# Nanobody substitutions against ribosome-binding factor A

The target was ribosome-binding factor A from Acidobacteriota.

Target sequence: MEQRALKHHRERLGEAIREEIGAILEGELGDPRIGLVTVSEVMIASNGKSAIVLVAVAGEEQEAVDTLEGLAAATGYIRHEVAARLGLRVAPELLFRLDQTERYGGRVEELLKRVNKRKKSSR

Starting nanobody, numbered sequentially along the chain: QVQLVESGGGLVQAGGSLRLSCAASRRTISDYIIAWFRQAPGKEREFVAKIYVDFDSTTYGDSVKGRFTISRDKGKNTVYLQMDSLKPEDTAVYYCAALDLRNPYLSLNNPDYWGQGTQVTVSS

Folding the sequences together gives this model.
């Protein structure tokens, strides 16, 4: 059973982690795959061992793919820096996710329809 | 590979309530976003509500916000959709779907798994 106090603690920790990752992403990574990215939310799993880091990536779908690959490659560095900056003995494992669940049937779907139509008409 | 079974649909008078259940098996729902969709005859499928199960984070479609509540019982491995103040336009087949949090690309346009649906009919 999840206690209200434990959920509140995880939410505060998630916000602290969001702020630190935001700072790191603003200029502390040199991977050219990482485009313009914003951390929208960090959610800590109930067991405290992992965190979902929801990101928004500017640009087209390929920029998002490249950014997620770069962030995955940098996960160890980011986790270590977050732990150090927040004074954590063990930081949660960071799982970067592009969250498009706030958009259903919108512009992304329309773009996919256009791409599929063009593929059918070529060749 | 999670399996989802919806239940709780039926016929109800306008203004009434129903609770739908989405029971999961083979995998814990804690590893998923569980979402409800609905589709009326001749219409496109519509997003209703979602929950990041292990995080208890919920989102609702505009047409149901304030009337519907999504919740979960991790012990029963089940997600619920409480539907209050039902209207005839809520009549549809309701589907639950799962998005696997191990997938780095989380999109409601292509859920990983679907249930078979349950009919909800709201009479005027």
């Amino acid at each position: 059973m999840e206690q209200r106090a434990l959920k509140h603690h995880r939410e505060r920790l998630g916000e602290a982690i969001r702020e630190e990752i935001g700072a790191i992403l603003e200029g502390e990574l040199g991977d050219p795959r990482i485009g313009l990215v914003t951390v929208s939310e960090v959610m800590i799993a109930s067991n405290g061992k992992s965190a979902i880091v929801l990101v928004a990536v500017a640009g087209e779908e390929q920029e998002a793919v490249d950014t997620l690959e770069g962030l995955a490659a940098a996960t160890g560095y980011i986790r270590h820096e977050v732990a150090a900056r927040l004074g954590l003995r063990v930081a949660p494992e960071l799982l970067f996710r592009l969250d498009q669940t706030e958009r259903y049937g919108g512009r992304v779907e329309e773009l996919l329809k256009r791409v599929n139509k063009r593929k059918k008409s070529s060749r | 590979q999670v399996q989802l079974v919806e239940s709780g649909g039926g016929l109800v008078q306008a203004g009434g309530s129903l609770r739908l259940s989405c029971a999961a098996s083979r995998r814990t729902i804690s590893d998923y976003i569980i979402a409800w969709f609905r589709q009326a005859p001749g219409k496109e499928r519509e997003f209703v509500a979602k929950i990041y199960v292990d995080f208890d984070s919920t989102t609702y479609g505009d047409s149901v916000k304030g009337r519907f509540t999504i919740s979960r019982d991790k012990g029963k491995n089940t997600v619920y959709l409480q539907m209050d103040s039902l209207k005839p336009e809520d009549t549809a087949v309701y589907y639950c779907a799962a998005l696997d949090l191990r997938n780095p690309y989380l999109s409601l346009n292509n859920p990983d798994y679907w249930g078979q649906g349950t009919q909800v009919t709201v009479s005027s």

All structures and effects below were computed, and none was confirmed by experiment.

## Round 1: N103R and P104E

The starting design was the first reference. In its CDR3, N103 and P104 made backbone hydrogen bonds to target strand residues R97 and L98, respectively. The N103R/P104E mutant was expected to bind less avidly than the reference.

No reliable binding pose emerged. Losing proline's rigidity or adding charges may have unsettled the pairing with the strand, but the two substitutions could not be separated.

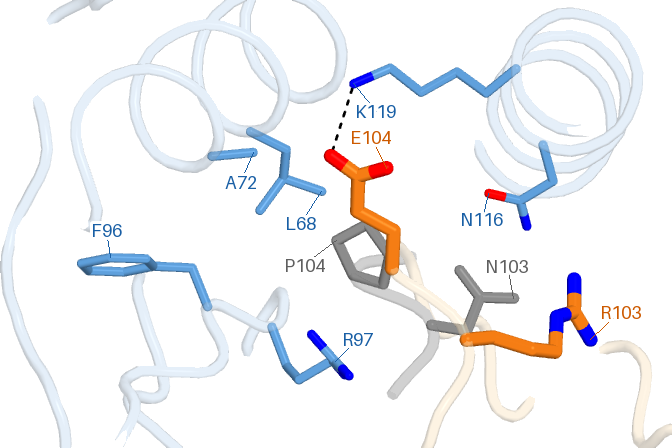
N103R and P104E near target F96, R97 and N116, with old side chains gray, new ones orange and target residues blue. In every panel, a dashed line is a polar contact in that particular model; only those that persist from model to model count as bonds in the text.

## Round 2: N109L

CDR3 residue N109 hydrogen-bonded to the backbone of target G105. In the modelled complex, N109L was an affinity-reducing change.

The pose shifted, and the leucine lay against target Q100 and Y104. Its side chain cannot form hydrogen bonds, and the new packing apparently did not compensate.

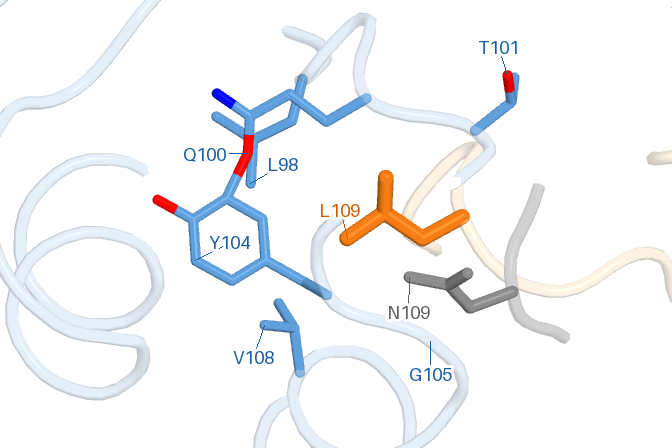
N109L near target Q100, Y104 and G105, with the old binder superimposed on the new pose.

## Round 3: Y52H and N109T

CDR2 residue Y52 touched target M43 and hydrogen-bonded to D99 and T101, while binder N109 bonded to target G105. Together, Y52H and N109T were a large predicted loss for binding.

The binder could not be placed with confidence. Both replacements have less reach and may have missed their partners, though either could have been responsible.

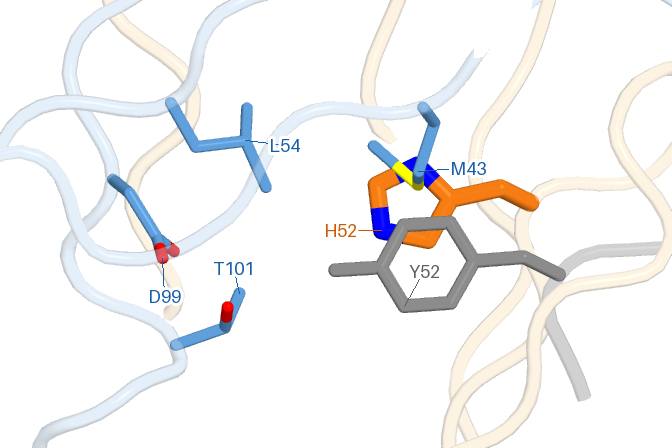
Y52H beside target M43, L54, D99 and T101.

## Round 4: K50V

K50V replaced a CDR2 lysine that packed against and hydrogen-bonded to target T101 and formed a salt bridge with E102. It hurt predicted binding.

Valine only grazed target T101, and the binder moved. Binder D54 lost its hydrogen bond to target S46, binder D56 switched its salt bridge from target K7 to R10, and binder L108 met target Q100. Lysine's length and charge probably helped hold the original orientation.

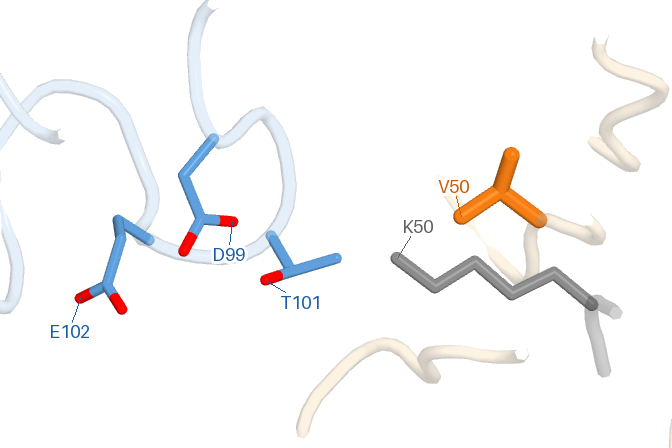
K50V beside target D99, T101 and E102.

## Round 5: Y52W

Y52W enlarged the CDR2 ring that touched target M43 and hydrogen-bonded to D99 and T101. The mutant was expected to bind more avidly than the reference, and replaced it.

Tryptophan gave up both hydrogen bonds but packed against target M43, L54 and D99. Binder S107 and N109 also gained packing on target L112 and G105, respectively. Covering the hydrophobic strand surface was probably worth more than the tyrosine's polar bonds.

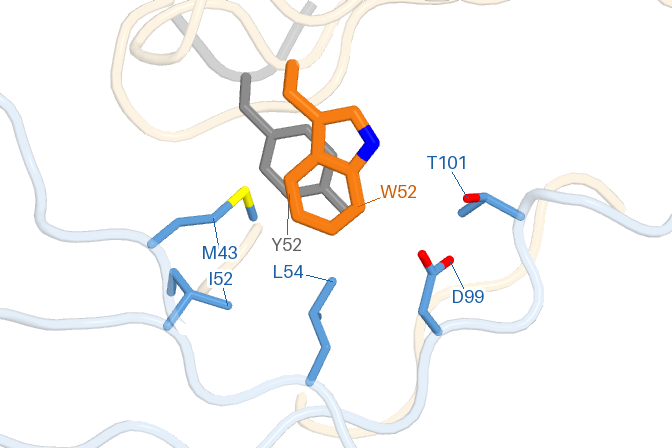
Y52W among target M43, I52, L54 and D99.

## Round 6: W52N and Y113D

Binder W52 covered target M43, L54 and D99, whereas CDR3 residue Y113 had no consistent target contact. For the modelled complex, W52N with Y113D was a strongly affinity-reducing change.

No dependable pose was found. A small polar side chain at 52 would plausibly leave the hydrophobic patch uncovered, although Y113D may have contributed.

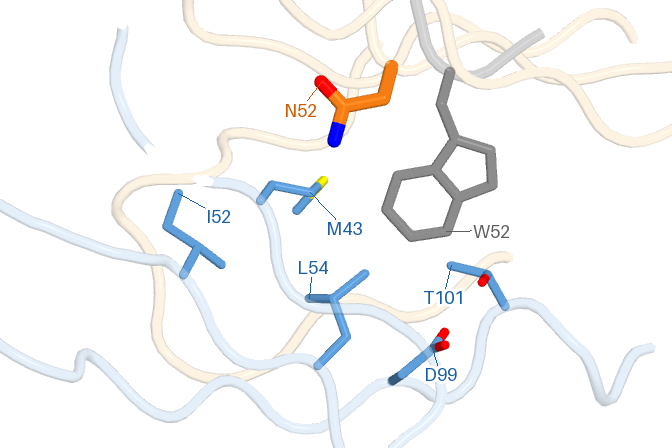
W52N near target M43, L54 and D99.

## Round 7: L101P

CDR3 residue L101 hydrogen-bonded through its backbone to target R97. L101P amounted to a large loss for predicted binding.

The resulting pose was too uncertain to assign contacts. Proline lacks a backbone NH and restricts backbone angles, so it may have distorted the loop where it met the target strand.

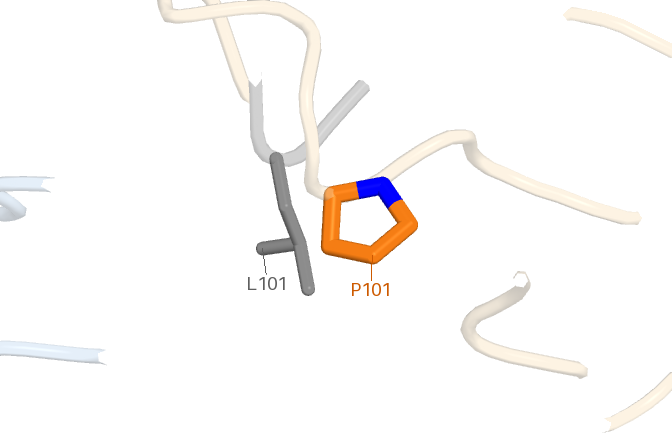
L101P, with no target residue near enough to draw.

## Round 8: D112E

D112E lengthened a CDR3 side chain that only brushed target N116 and K120. It badly hurt predicted binding.

Glutamate found no steady partner and the pose changed. Framework residues F37 and F47 came off target Y104, and binder K50 lost its packing on target T101. Aspartate's own light contacts did not explain so large an effect; it may have supported the shape of CDR3.

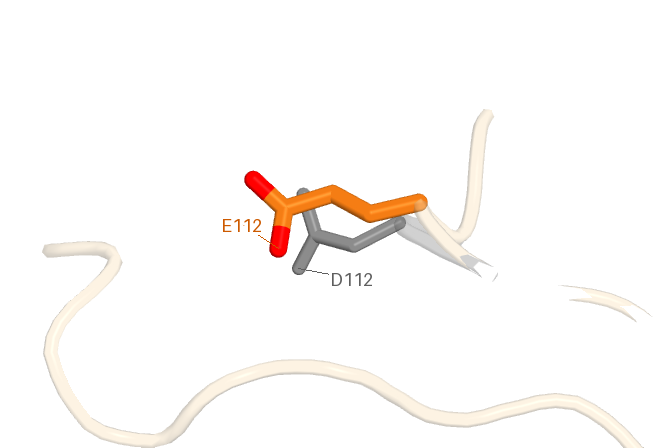
D112E, with the old binder overlaid on the new pose and no target residue near enough to draw.

## Round 9: N109D

Binder N109 now rested against target Y104, G105 and E109 while bonding to the G105 backbone. The N109D mutant was expected to bind less avidly than the reference.

Aspartate kept only a glancing contact with target Y104, and binder S107 lost its packing on target L112. Unlike asparagine, aspartate cannot donate a side-chain hydrogen bond, and target E109 may also have repelled it.

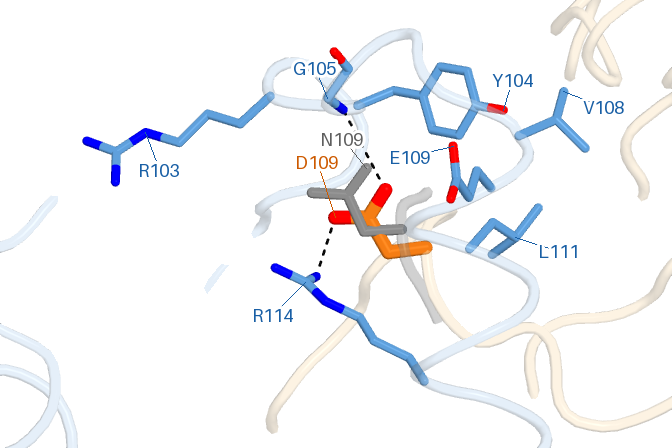
N109D near target Y104, G105 and E109.

## Round 10: F55I and L106I

CDR2 residue F55 sat against target M43, I44, A45 and I52. CDR3 residue L106 touched target R97 and paired its backbone with those of L98 and Q100. Combining F55I and L106I sharply reduced the computed affinity.

The complex had no trustworthy pose. Losing the aromatic face, adding a branch next to the paired backbone, or both could have been the cause.

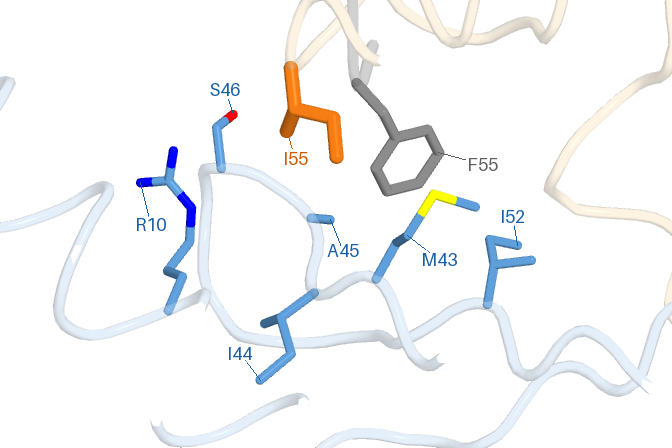
F55I beside target M43, I44, A45 and I52.

## Round 11: R102G

CDR3 residue R102 made only marginal contact with target R97. By prediction, R102G was a major loss for binding.

The binder's placement became uncertain, which that slight contact did not explain. Glycine may have made the loop too flexible to line up with the target strand.

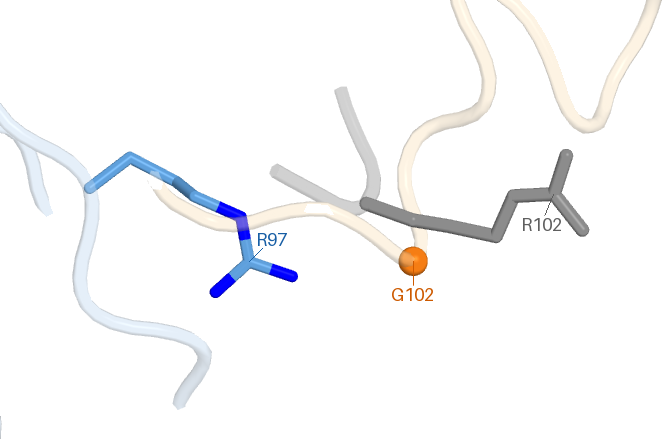
R102G beside target R97.

## Round 12: I33L and Y105M

This round paired I33L in CDR1 with Y105M in CDR3. Binder I33 scarcely reached target T101, and binder Y105 lay against target L98 and L112. The pair greatly helped predicted binding and joined Y52W in the new reference.

Binder L33 packed against target T101. Binder M105 nestled among target A64, V65, L68, L98 and L112, with a backbone hydrogen bond to N116. Binder R45 and L101 gained packing on target Y104 and I52, respectively, and binder D56 added a backbone hydrogen bond to target K7. Flexible methionine probably suited the hydrophobic pocket between the helices and strand, but neither substitution was tested alone.

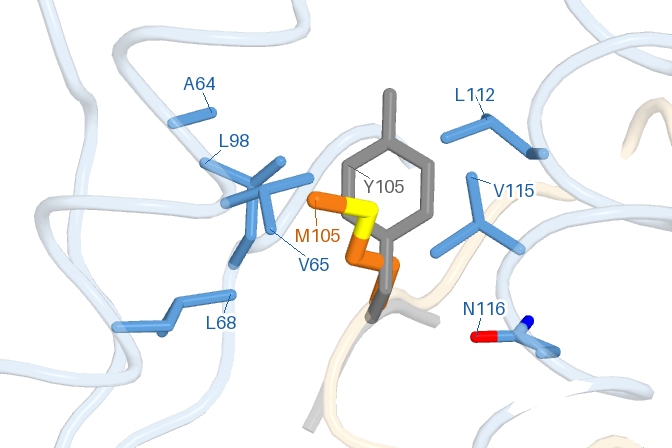
Y105M among target A64, V65, L68, L98 and L112.

## Round 13: M105L and N110W

Binder M105 occupied that pocket, while N110, also in CDR3, leaned on target helix residues E109 and K113. The M105L/N110W mutant was expected to bind far less avidly than the reference.

In the shifted pose, leucine just skimmed target L68, and tryptophan hardly met target E109. Binder R45 and L101 lost their new packing, and binder D54 lost its bond to the target S46 backbone. Leucine may have lacked reach, or tryptophan may have been too bulky.

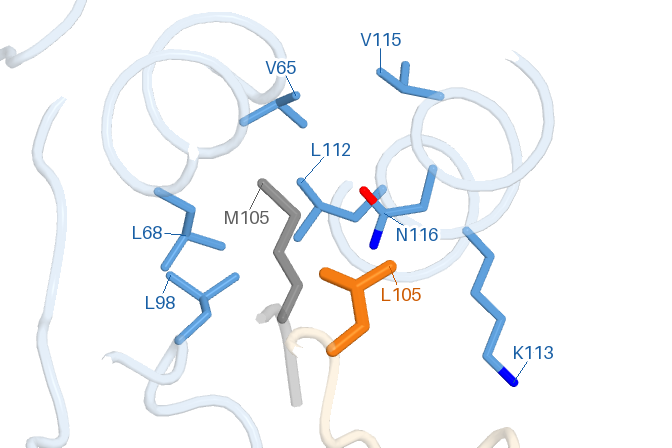
M105L near target V65, L68, L98 and L112.

## Round 14: L106I

Binder L106 touched target R97 and shared backbone hydrogen bonds with L98 and Q100. In the modelled complex, L106I alone was a strongly affinity-reducing change.

Isoleucine kept these contacts and added target T101. However, binder R45 lost its packing on target Y104, binder K50 its bond to the target T101 backbone, and binder N103 its backbone bond to target R97. Branching close to the main chain probably nudged other contacts out of alignment. This also meant that round 10 could not be pinned on F55I.

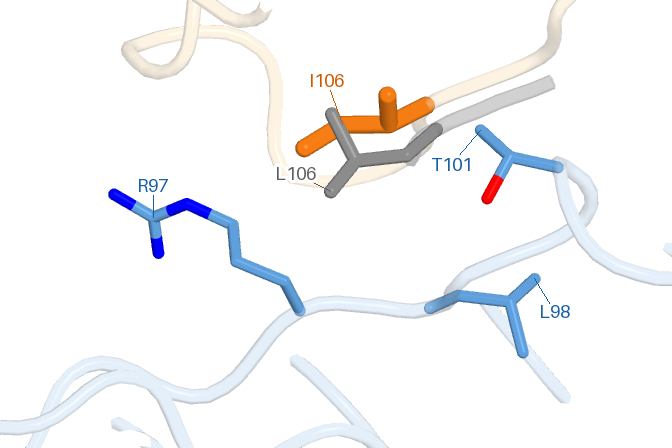
L106I beside target R97, L98 and T101.

## Round 15: S107N and N109D

CDR3 residue S107 lightly touched target Q100, T101 and L112. Binder N109 still contacted target Y104, G105 and E109. Together, S107N and N109D were a predicted loss for binding.

Binder N107 packed against target Q100, and binder D109 formed a salt bridge with target R103 and a hydrogen bond to Y104. CDR2 gained some packing, but binder R45 lost its packing on target Y104 and binder N103 its bond to target R97. As in round 9, losing the bond to target G105 may have mattered, though the role of S107N was unresolved.

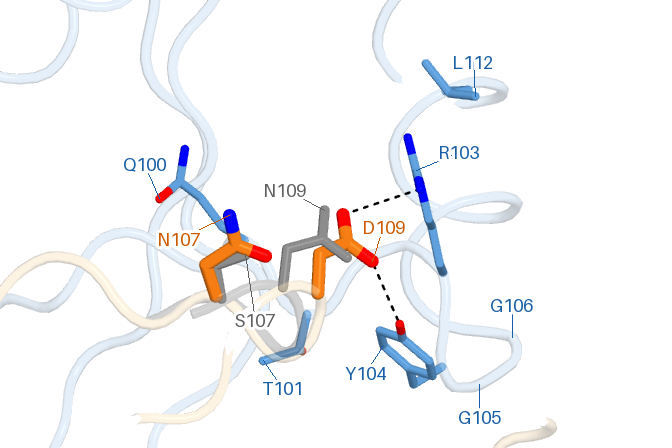
S107N and N109D near target Q100, R103, Y104 and G105.

## Final design and target preferences

The best design came from round 12 and carried I33L, Y52W and Y105M. It had a confidently modelled interface and was predicted to bind far better than the start.

Final sequence: QVQLVESGGGLVQAGGSLRLSCAASRRTISDYLIAWFRQAPGKEREFVAKIWVDFDSTTYGDSVKGRFTISRDKGKNTVYLQMDSLKPEDTAVYYCAALDLRNPMLSLNNPDYWGQGTQVTVSS

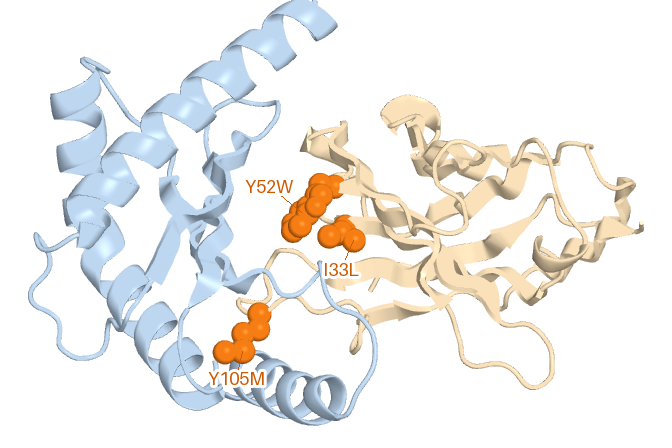
The final complex, with the target pale blue, the binder pale orange and the substituted side chains as orange spheres.

The predictions favored fuller hydrophobic coverage: tryptophan at binder position 52 over target M43 and L54, and, as a pair, methionine at 105 in the pocket around target L68 and L98 with leucine at 33 on target T101. Binder F55 covered the neighbouring strand surface, and framework F37, R45 and F47 surrounded target Y104.

They also favored keeping the backbone of binder residues 101 to 106 aligned with target R97 to Q100, with leucine at 106. The preferred polar anchors were a long, positive lysine at binder 50 for target T101 and E102, and a neutral asparagine at binder 109 for target G105.

The binder substitutions they disfavored were proline at 101, glycine at 102, valine at 50, and leucine or aspartate at 109, along with combinations that shrank position 52. Even the conservative L106I and D112E carried large predicted costs, suggesting that this target needs the shape of CDR3 preserved, including at positions that hardly contact it.